The starting design is a 66-residue minibinder with two helices, set against a heme NO-binding protein from Pseudomonadota. Its first helix lays a long hydrophobic face along the target, while the second makes lighter contact. All structures and outcomes here are computed, so they are predictions rather than measurements.

Target sequence: MYGLVNRALEELIIEKYGEEKWAETRKKARVEVEAFISNEPYPDDVTYHLVGAAHDILGFRVSDLMHEFGVRWMTKTAQENFGALLRAAGASLKEFLLNLPQFHAKVQLIYPKLRPPEFKCSDVGEDSLRLHYFSYRPGLVDFVAGLLDGLGEVYGALVTVTLLEAKAKGADHDVFEVKWISRAKSP

Starting design: SIIEFFRGLFEFMMEFEMMLLAFLLSEAKKNGGSKEAVKELEKALEETYEQYEKEMEEMEKEDKNQ

Predicted structure:
Amino acid sequence: MYGLVNRALEELIIEKYGEEKWAETRKKARVEVEAFISNEPYPDDVTYHLVGAAHDILGFRVSDLMHEFGVRWMTKTAQENFGALLRAAGASLKEFLLNLPQFHAKVQLIYPKLRPPEFKCSDVGEDSLRLHYFSYRPGLVDFVAGLLDGLGEVYGALVTVTLLEAKAKGADHDVFEVKWISRAKSP
Amino acid sequence: SIIEFFRGLFEFMMEFEMMLLAFLLSEAKKNGGSKEAVKELEKALEETYEQYEKEMEEMEKEDKNQ
């Protein structure tokens, strides 16, 4: 299912580069669909052609696109569908991150067949921590980094995310350093 | 492949939403949340899971057709 992905790509290109660049991307990708519907299936090659055309026309790397999807999902899609729920899970960015490890355990208790991503915290400071990310899915590190940047925007914190250890480079799992400067106390 | 990458992205997004809802449901039950709040979270989680299962089944069909 790629309707949500294709729609998110469309919205990202229109917002950042305008309607004309989106029309050019569609034309190069030979996509005849005028509007993507999030819950509808589309052929896999539609997404492949759109990403390739966007890369050729706009100069996007796939890693940058994944990061933008993460930011957008957190700041727009999540806010639109469950923004109040995000803030209920933590009064601050730090509190949210410290609660993340419980999310995996709680969902597996209800749905034991799921293999959801797992998060753990270490090296917790006042304005920093290390976030350990475990998943059987390869290649989502840039998306997760985008989620963390977007989470900073949701809480009004300036976040810096650095990948300290990469599973793709032979580490046991991915480890992020997350540092922040909170703006919530500014009168 | 890029296609497998975007499928994994979609699965991650649905799973993360369920993770959030499951945590909040647990917090509501633990902290004596209202019966209405607990019921709303249970409904939201069930609906999200049903949509996830439907999407996973549709993706499985696409793989077999390719």

Each candidate is compared with the reference, the best design so far. Edited residues belong to the binder, and the residues they touch belong to the target.

Q: Binder F6 rests against target V5, T47, V51 and F69, F10 against L4, and E15 pairs with R137, while E27 grazes Q102. What do F6->W, F10->L, E15->P and E27->M do?

A: They bring a large predicted loss. W6 shifts toward M1 and Y2, L10 loses contact, and P15 gives up the salt bridge. Proline also tends to disrupt helices, so several causes are plausible.

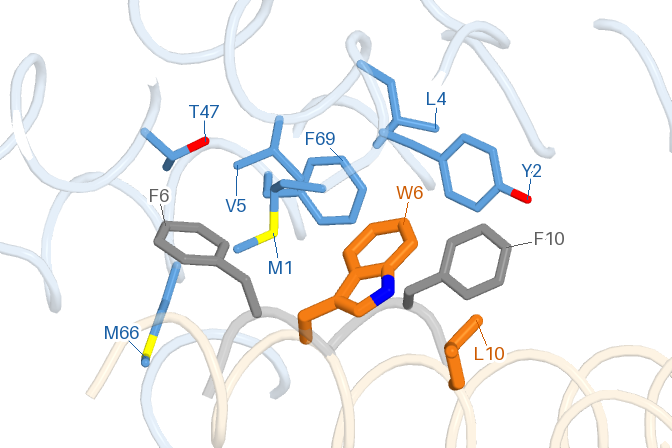
F6->W and F10->L near target M1, Y2, L4, V5 and F69, with old side chains gray, new ones orange and target residues blue. The close-ups each come from a single predicted structure, whose polar contacts are dashed; only those that persist from model to model count as bonds in the text.

Q: R7 has no lasting partner, and F23 lies against A89, N99, Q102 and F103. How do R7->Q and F23->L fare?

A: The candidate is predicted to bind much more weakly. L23 keeps only A89 and F103, and Q7 finds no partner. These modest contact changes do not explain so large a drop.

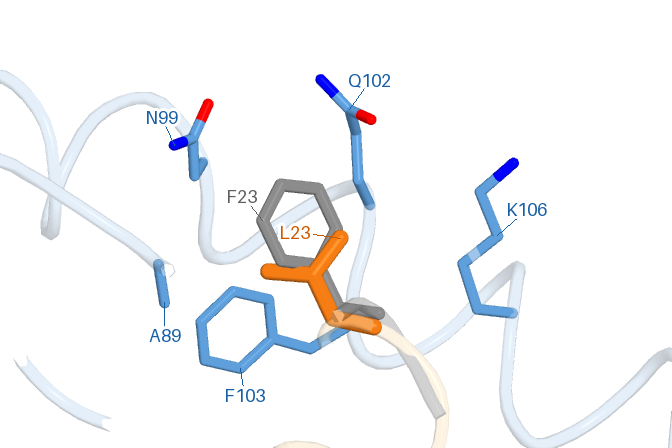
F23->L beside target A89, N99, Q102 and F103.

Q: F5 touches V62, M66, G139 and L140, and F10 touches L4. What follows from F5->L and F10->Q?

A: The pair outperforms in silico and becomes the reference. L5 keeps M66 and G139, Q10 meets Y2, and binder I2 reaches V62. Removing two bulky rings may let the helix settle better, though neither edit is tested alone.

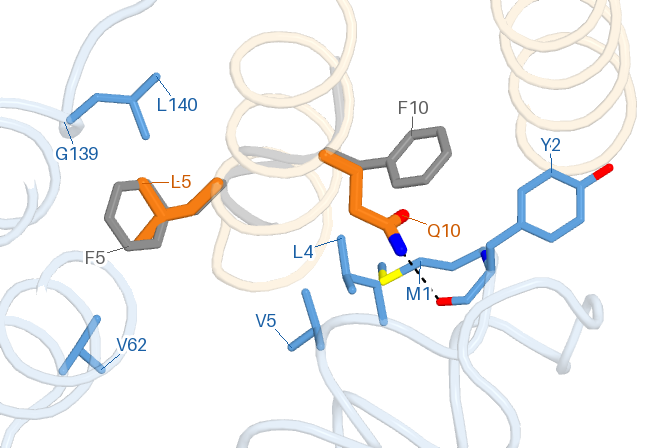
F5->L and F10->Q near target Y2, L4, V62 and G139.

Q: G8 brushes R137 and L140, E27 brushes Q102, L41 grazes L85, and Y52 leans on L114. What about G8->S, E27->V, L41->E and Y52->D?

A: This set is computed to be strongly unfavorable. S8 presses on R137, which loses its packing with binder E11, and E41 and D52 touch nothing steadily. Crowding at position 8, or charges replacing hydrophobic side chains, could be responsible.

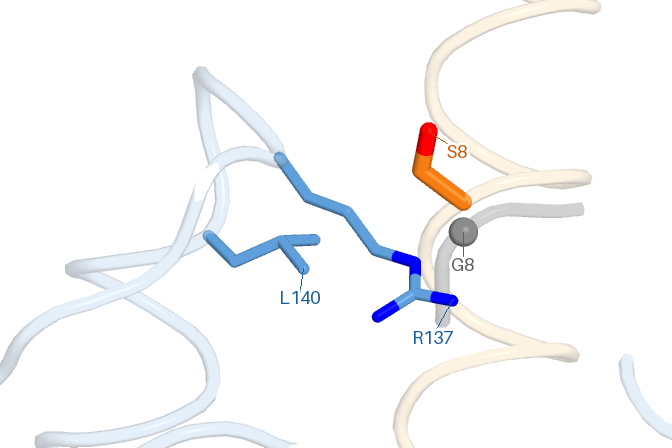
G8->S beside target R137 and L140.

Q: F12 nestles among P117, Y133, L140, F143, V144 and L147. E15 pairs with R137, M18 touches L114, and F23 spans A89, N99, Q102 and F103. Where do F12->Q, E15->Q, M18->A and F23->V lead?

A: The prediction hardly moves, so the reference stays. Hydrophobic contact shrinks, but Q12 hydrogen-bonds to Y133 and S135, Q15 bonds to the backbone of L114 and R115, and binder E4 pairs with R137. These polar contacts may offset the lost packing.

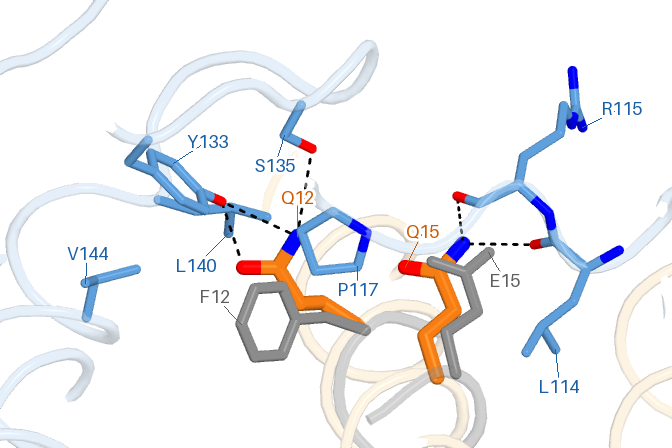
F12->Q and E15->Q near target L114, R115, Y133 and S135.

Q: L5 touches M66 and G139, E11 pairs with R137, F23 sits by F103, and L24 covers L85, A88 and A89. What comes of L5->Y, E11->W, F23->L and L24->S?

A: The candidate underperforms in silico. Y5 trades M66 for P138, W11 cannot form the salt bridge, L23 loses N99 and Q102, and S24 retains only L85. Losses at several sites probably add up.

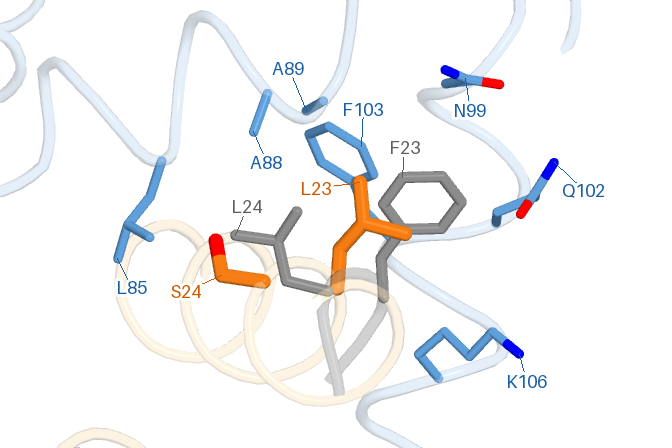
F23->L and L24->S near target L85, A88, A89 and F103.

Q: L20 meets F82 and F103, while Q51 skims Y2. What happens with L20->V and Q51->E?

A: Predicted binding is about level, and neither edit is kept. V20 holds both aromatic partners and adds L85, while E51 remains peripheral. A smaller aliphatic side chain seems sufficient at position 20.

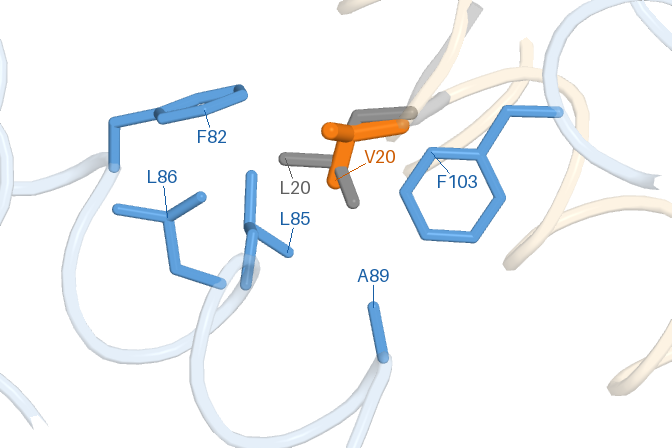
L20->V among target F82, L85 and F103.

Q: With L20 still between F82 and F103, and E27 just reaching Q102, how do L20->F and E27->Q compare?

A: Binding is predicted to weaken. F20 gains L86 and F96 but leaves F103, and Q27 has no steady contact. The ring may fit this space poorly, although the lost charge at position 27 could also matter.

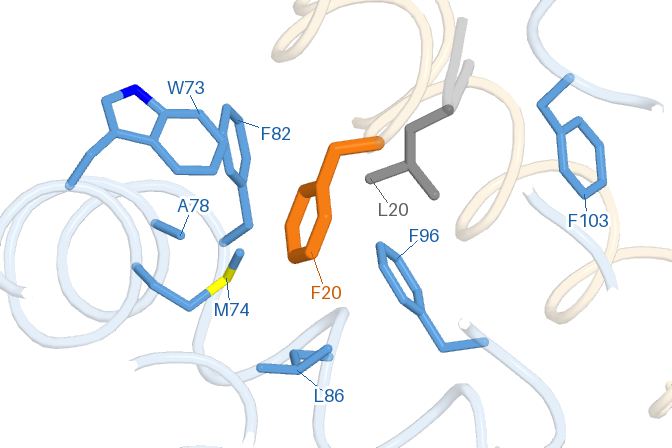
L20->F among target F82, L86, F96 and F103.

Q: I3 touches M1, D44 and Y48, and E62 sits near the like-charged D44. What is the effect of I3->A and E62->S?

A: The result is a computed tie, leaving the reference in place. Neither new residue keeps contact. Relief of charge repulsion may balance the lost packing, or both positions may matter little.

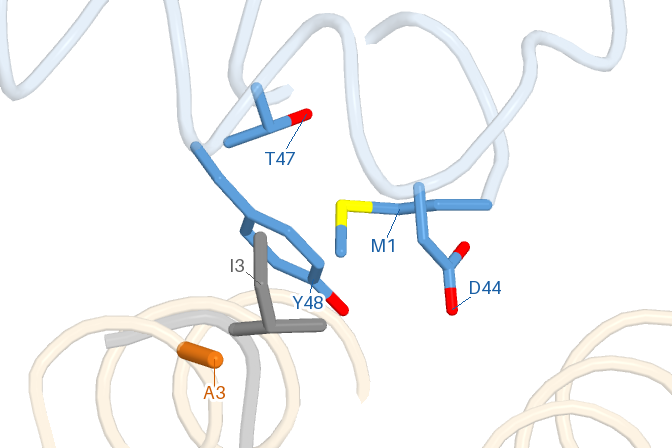
I3->A near target M1, D44 and Y48.

Q: F6 is surrounded by M1, V5, T47, V51, M66 and F69. L24 covers L85, A88 and A89, L45 meets I110 and Y111, and Q66 grazes D44. What do F6->H, L24->M, L45->F and Q66->N bring?

A: A large predicted loss follows. H6 keeps only M1, and binder R7 loses a salt bridge to D44, whereas M24 and F45 preserve the old contacts. The likeliest cause is polar histidine failing to fill a hydrophobic pocket.

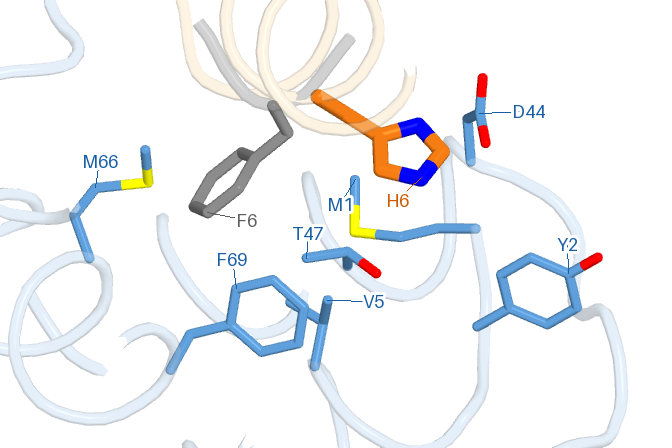
F6->H near target M1, V5, T47, M66 and F69.

Q: F6 occupies that same pocket, E15 pairs with R137, F16 touches W73 and L100, and E62 lies near D44. How do F6->A, E15->R, F16->Y and E62->Q fare?

A: Together they underperform badly in silico. A6 reaches only M1 and V5, R15 switches to E118, and Y16 leaves W73 and L100 for F119. Larger, more polar and smaller replacements for F6 have all accompanied steep drops, suggesting that phenylalanine fits closely, though other edits were always present.

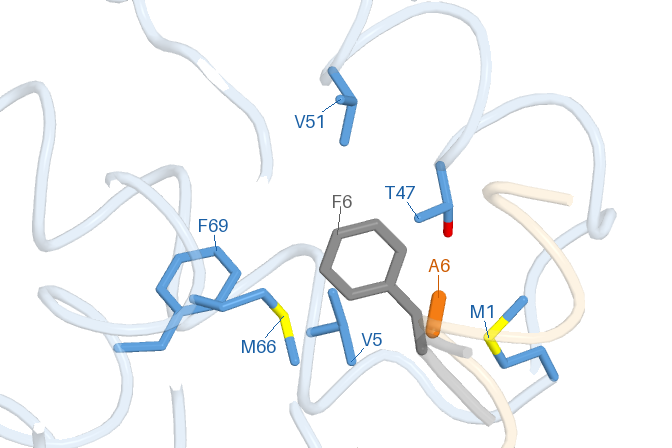
F6->A near target M1, V5, V51, M66 and F69.

Q: L9 touches M66, F69, L140 and F143, E11 pairs with R137, A22 faces K106 and V107, and S26 hydrogen-bonds to K106. What about L9->V, E11->D, A22->W and S26->V?

A: The combination is computed to be unfavorable. D11 keeps the salt bridge, but V9 loses M66 and L140, and V26 loses the hydrogen bond. W22 reaches I110 and Y111 while binder M19 loses V107 and F119, so its bulk may displace a neighbor.

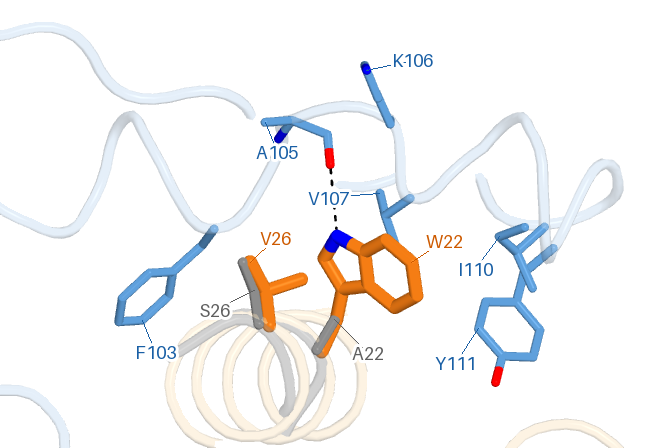
A22->W and S26->V near target K106, V107, I110 and Y111.

Q: A22 faces K106 and V107, and L24 lies over L85, A88 and A89. What do A22->N and L24->I change?

A: There is no clear predicted difference, and the reference stands. N22 hydrogen-bonds to the K106 backbone and I24 adds F82, but contacts elsewhere slip. Both sites appear to accept modestly sized substitutes.

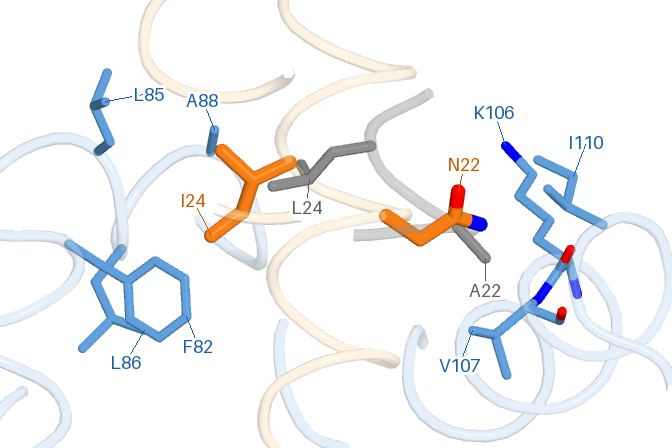
L24->I and A22->N near target F82, L85, K106 and V107.

Q: I2 touches V62 and E55 touches Y2, while A44 and E58 have no regular partners. What follows from I2->L, A44->M, E55->L and E58->Y?

A: This candidate is predicted to bind more tightly and becomes the reference. L2 adds Y48, M44 reaches F82, L55 makes a backbone hydrogen bond with Y2, and Y58 meets M1 and P41. Broader hydrophobic coverage from the second helix plausibly helps, but the credit cannot be divided.

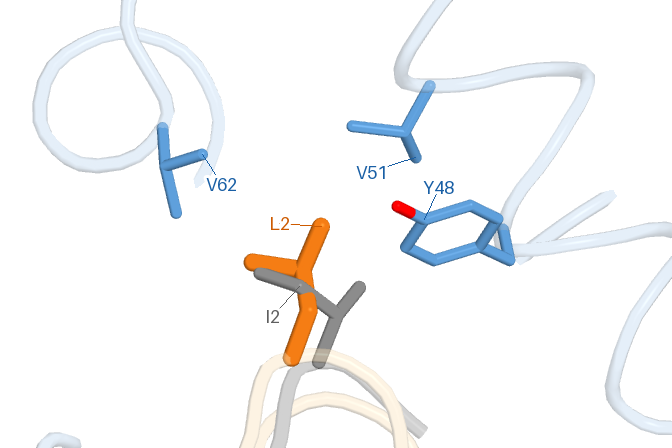
I2->L beside target Y48, V51 and V62.

Q: M13 contacts L4, W73 and F143, and L55 holds Y2. How do M13->Q and L55->M turn out?

A: They are neutral in silico and are not carried forward. Q13 keeps L4 and W73 but loses F143, while M55 stays against Y2 without the hydrogen bond. Glutamine's similar length may let it stand in for methionine.

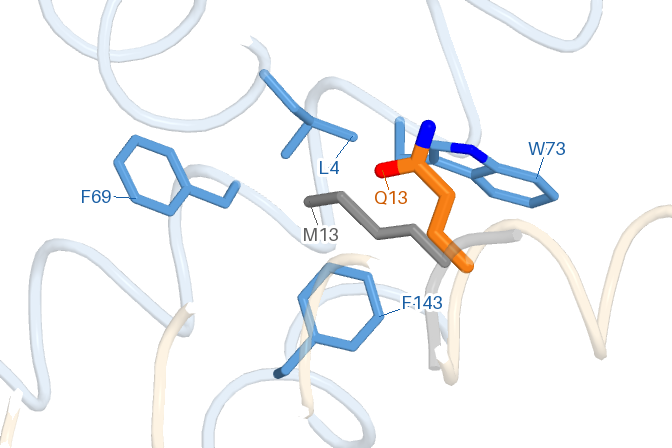
M13->Q among target L4, W73 and F143.

Q: Q10 touches M1 and L4 and hydrogen-bonds to the Y2 backbone, while A22 faces K106 and V107. What do Q10->W and A22->W do?

A: The outcome is a predicted loss. W10 lies against Y2, L4 and V5 but forfeits the hydrogen bond. With W22 present, binder M19 again loses V107 and F119, which suggests crowding, though either tryptophan could be responsible.

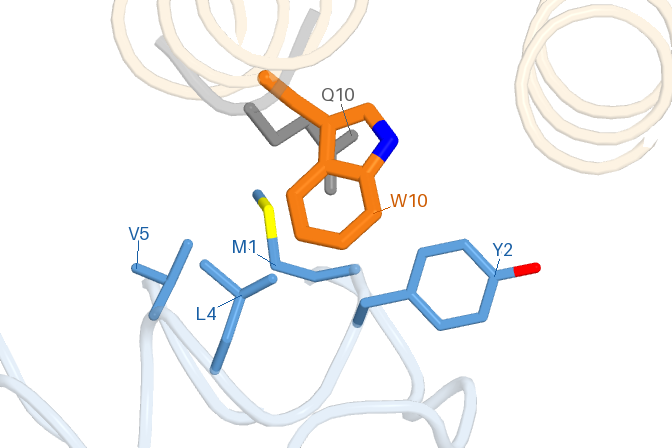
Q10->W near target M1, Y2, L4 and V5.

The best design overall carries I2->L, F5->L, F10->Q, A44->M, E55->L and E58->Y. It outperforms the start in silico, and its interface is modelled with confidence.

Final design: SLIELFRGLQEFMMEFEMMLLAFLLSEAKKNGGSKEAVKELEKMLEETYEQYEKLMEYMEKEDKNQ

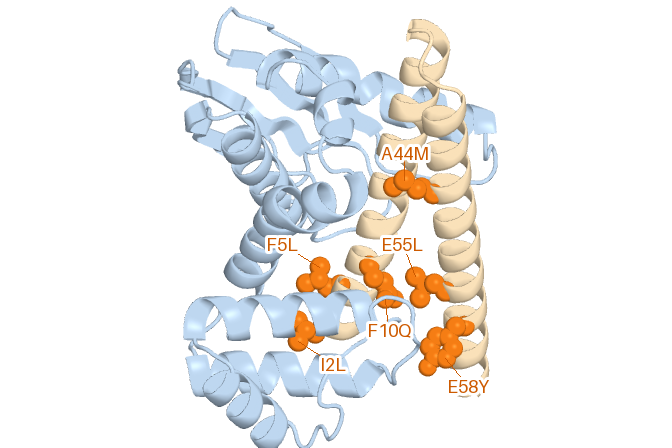
The final complex, with the target pale blue, the binder pale orange and side chains that differ from the start as orange spheres.

The predictions favor a long hydrophobic helix face with polar partners along its edges. Binder F6 has the strongest support, filling the pocket around target V5, V51 and M66. Binder L9, F12, F16, M19 and F23 continue the nonpolar stripe past target F143, W73 and F103, although glutamine at 12 and valine at 23 are tolerated in one combination. Aliphatic side chains suit binder positions 2, 5, 20 and 24, and glutamine suits position 10 beside the target's N-terminus.

At the edges, the favored design places acidic residues by target R137 and a hydrogen-bonding serine by K106. Its second helix covers target F82, Y2 and P41 with binder M44, L55 and Y58. The predictions argue against replacing F6, putting proline in the first helix, placing large rings at 10, 20 or 22, and charging the hydrophobic positions 41 and 52, with the caution that every such edit was tested alongside others.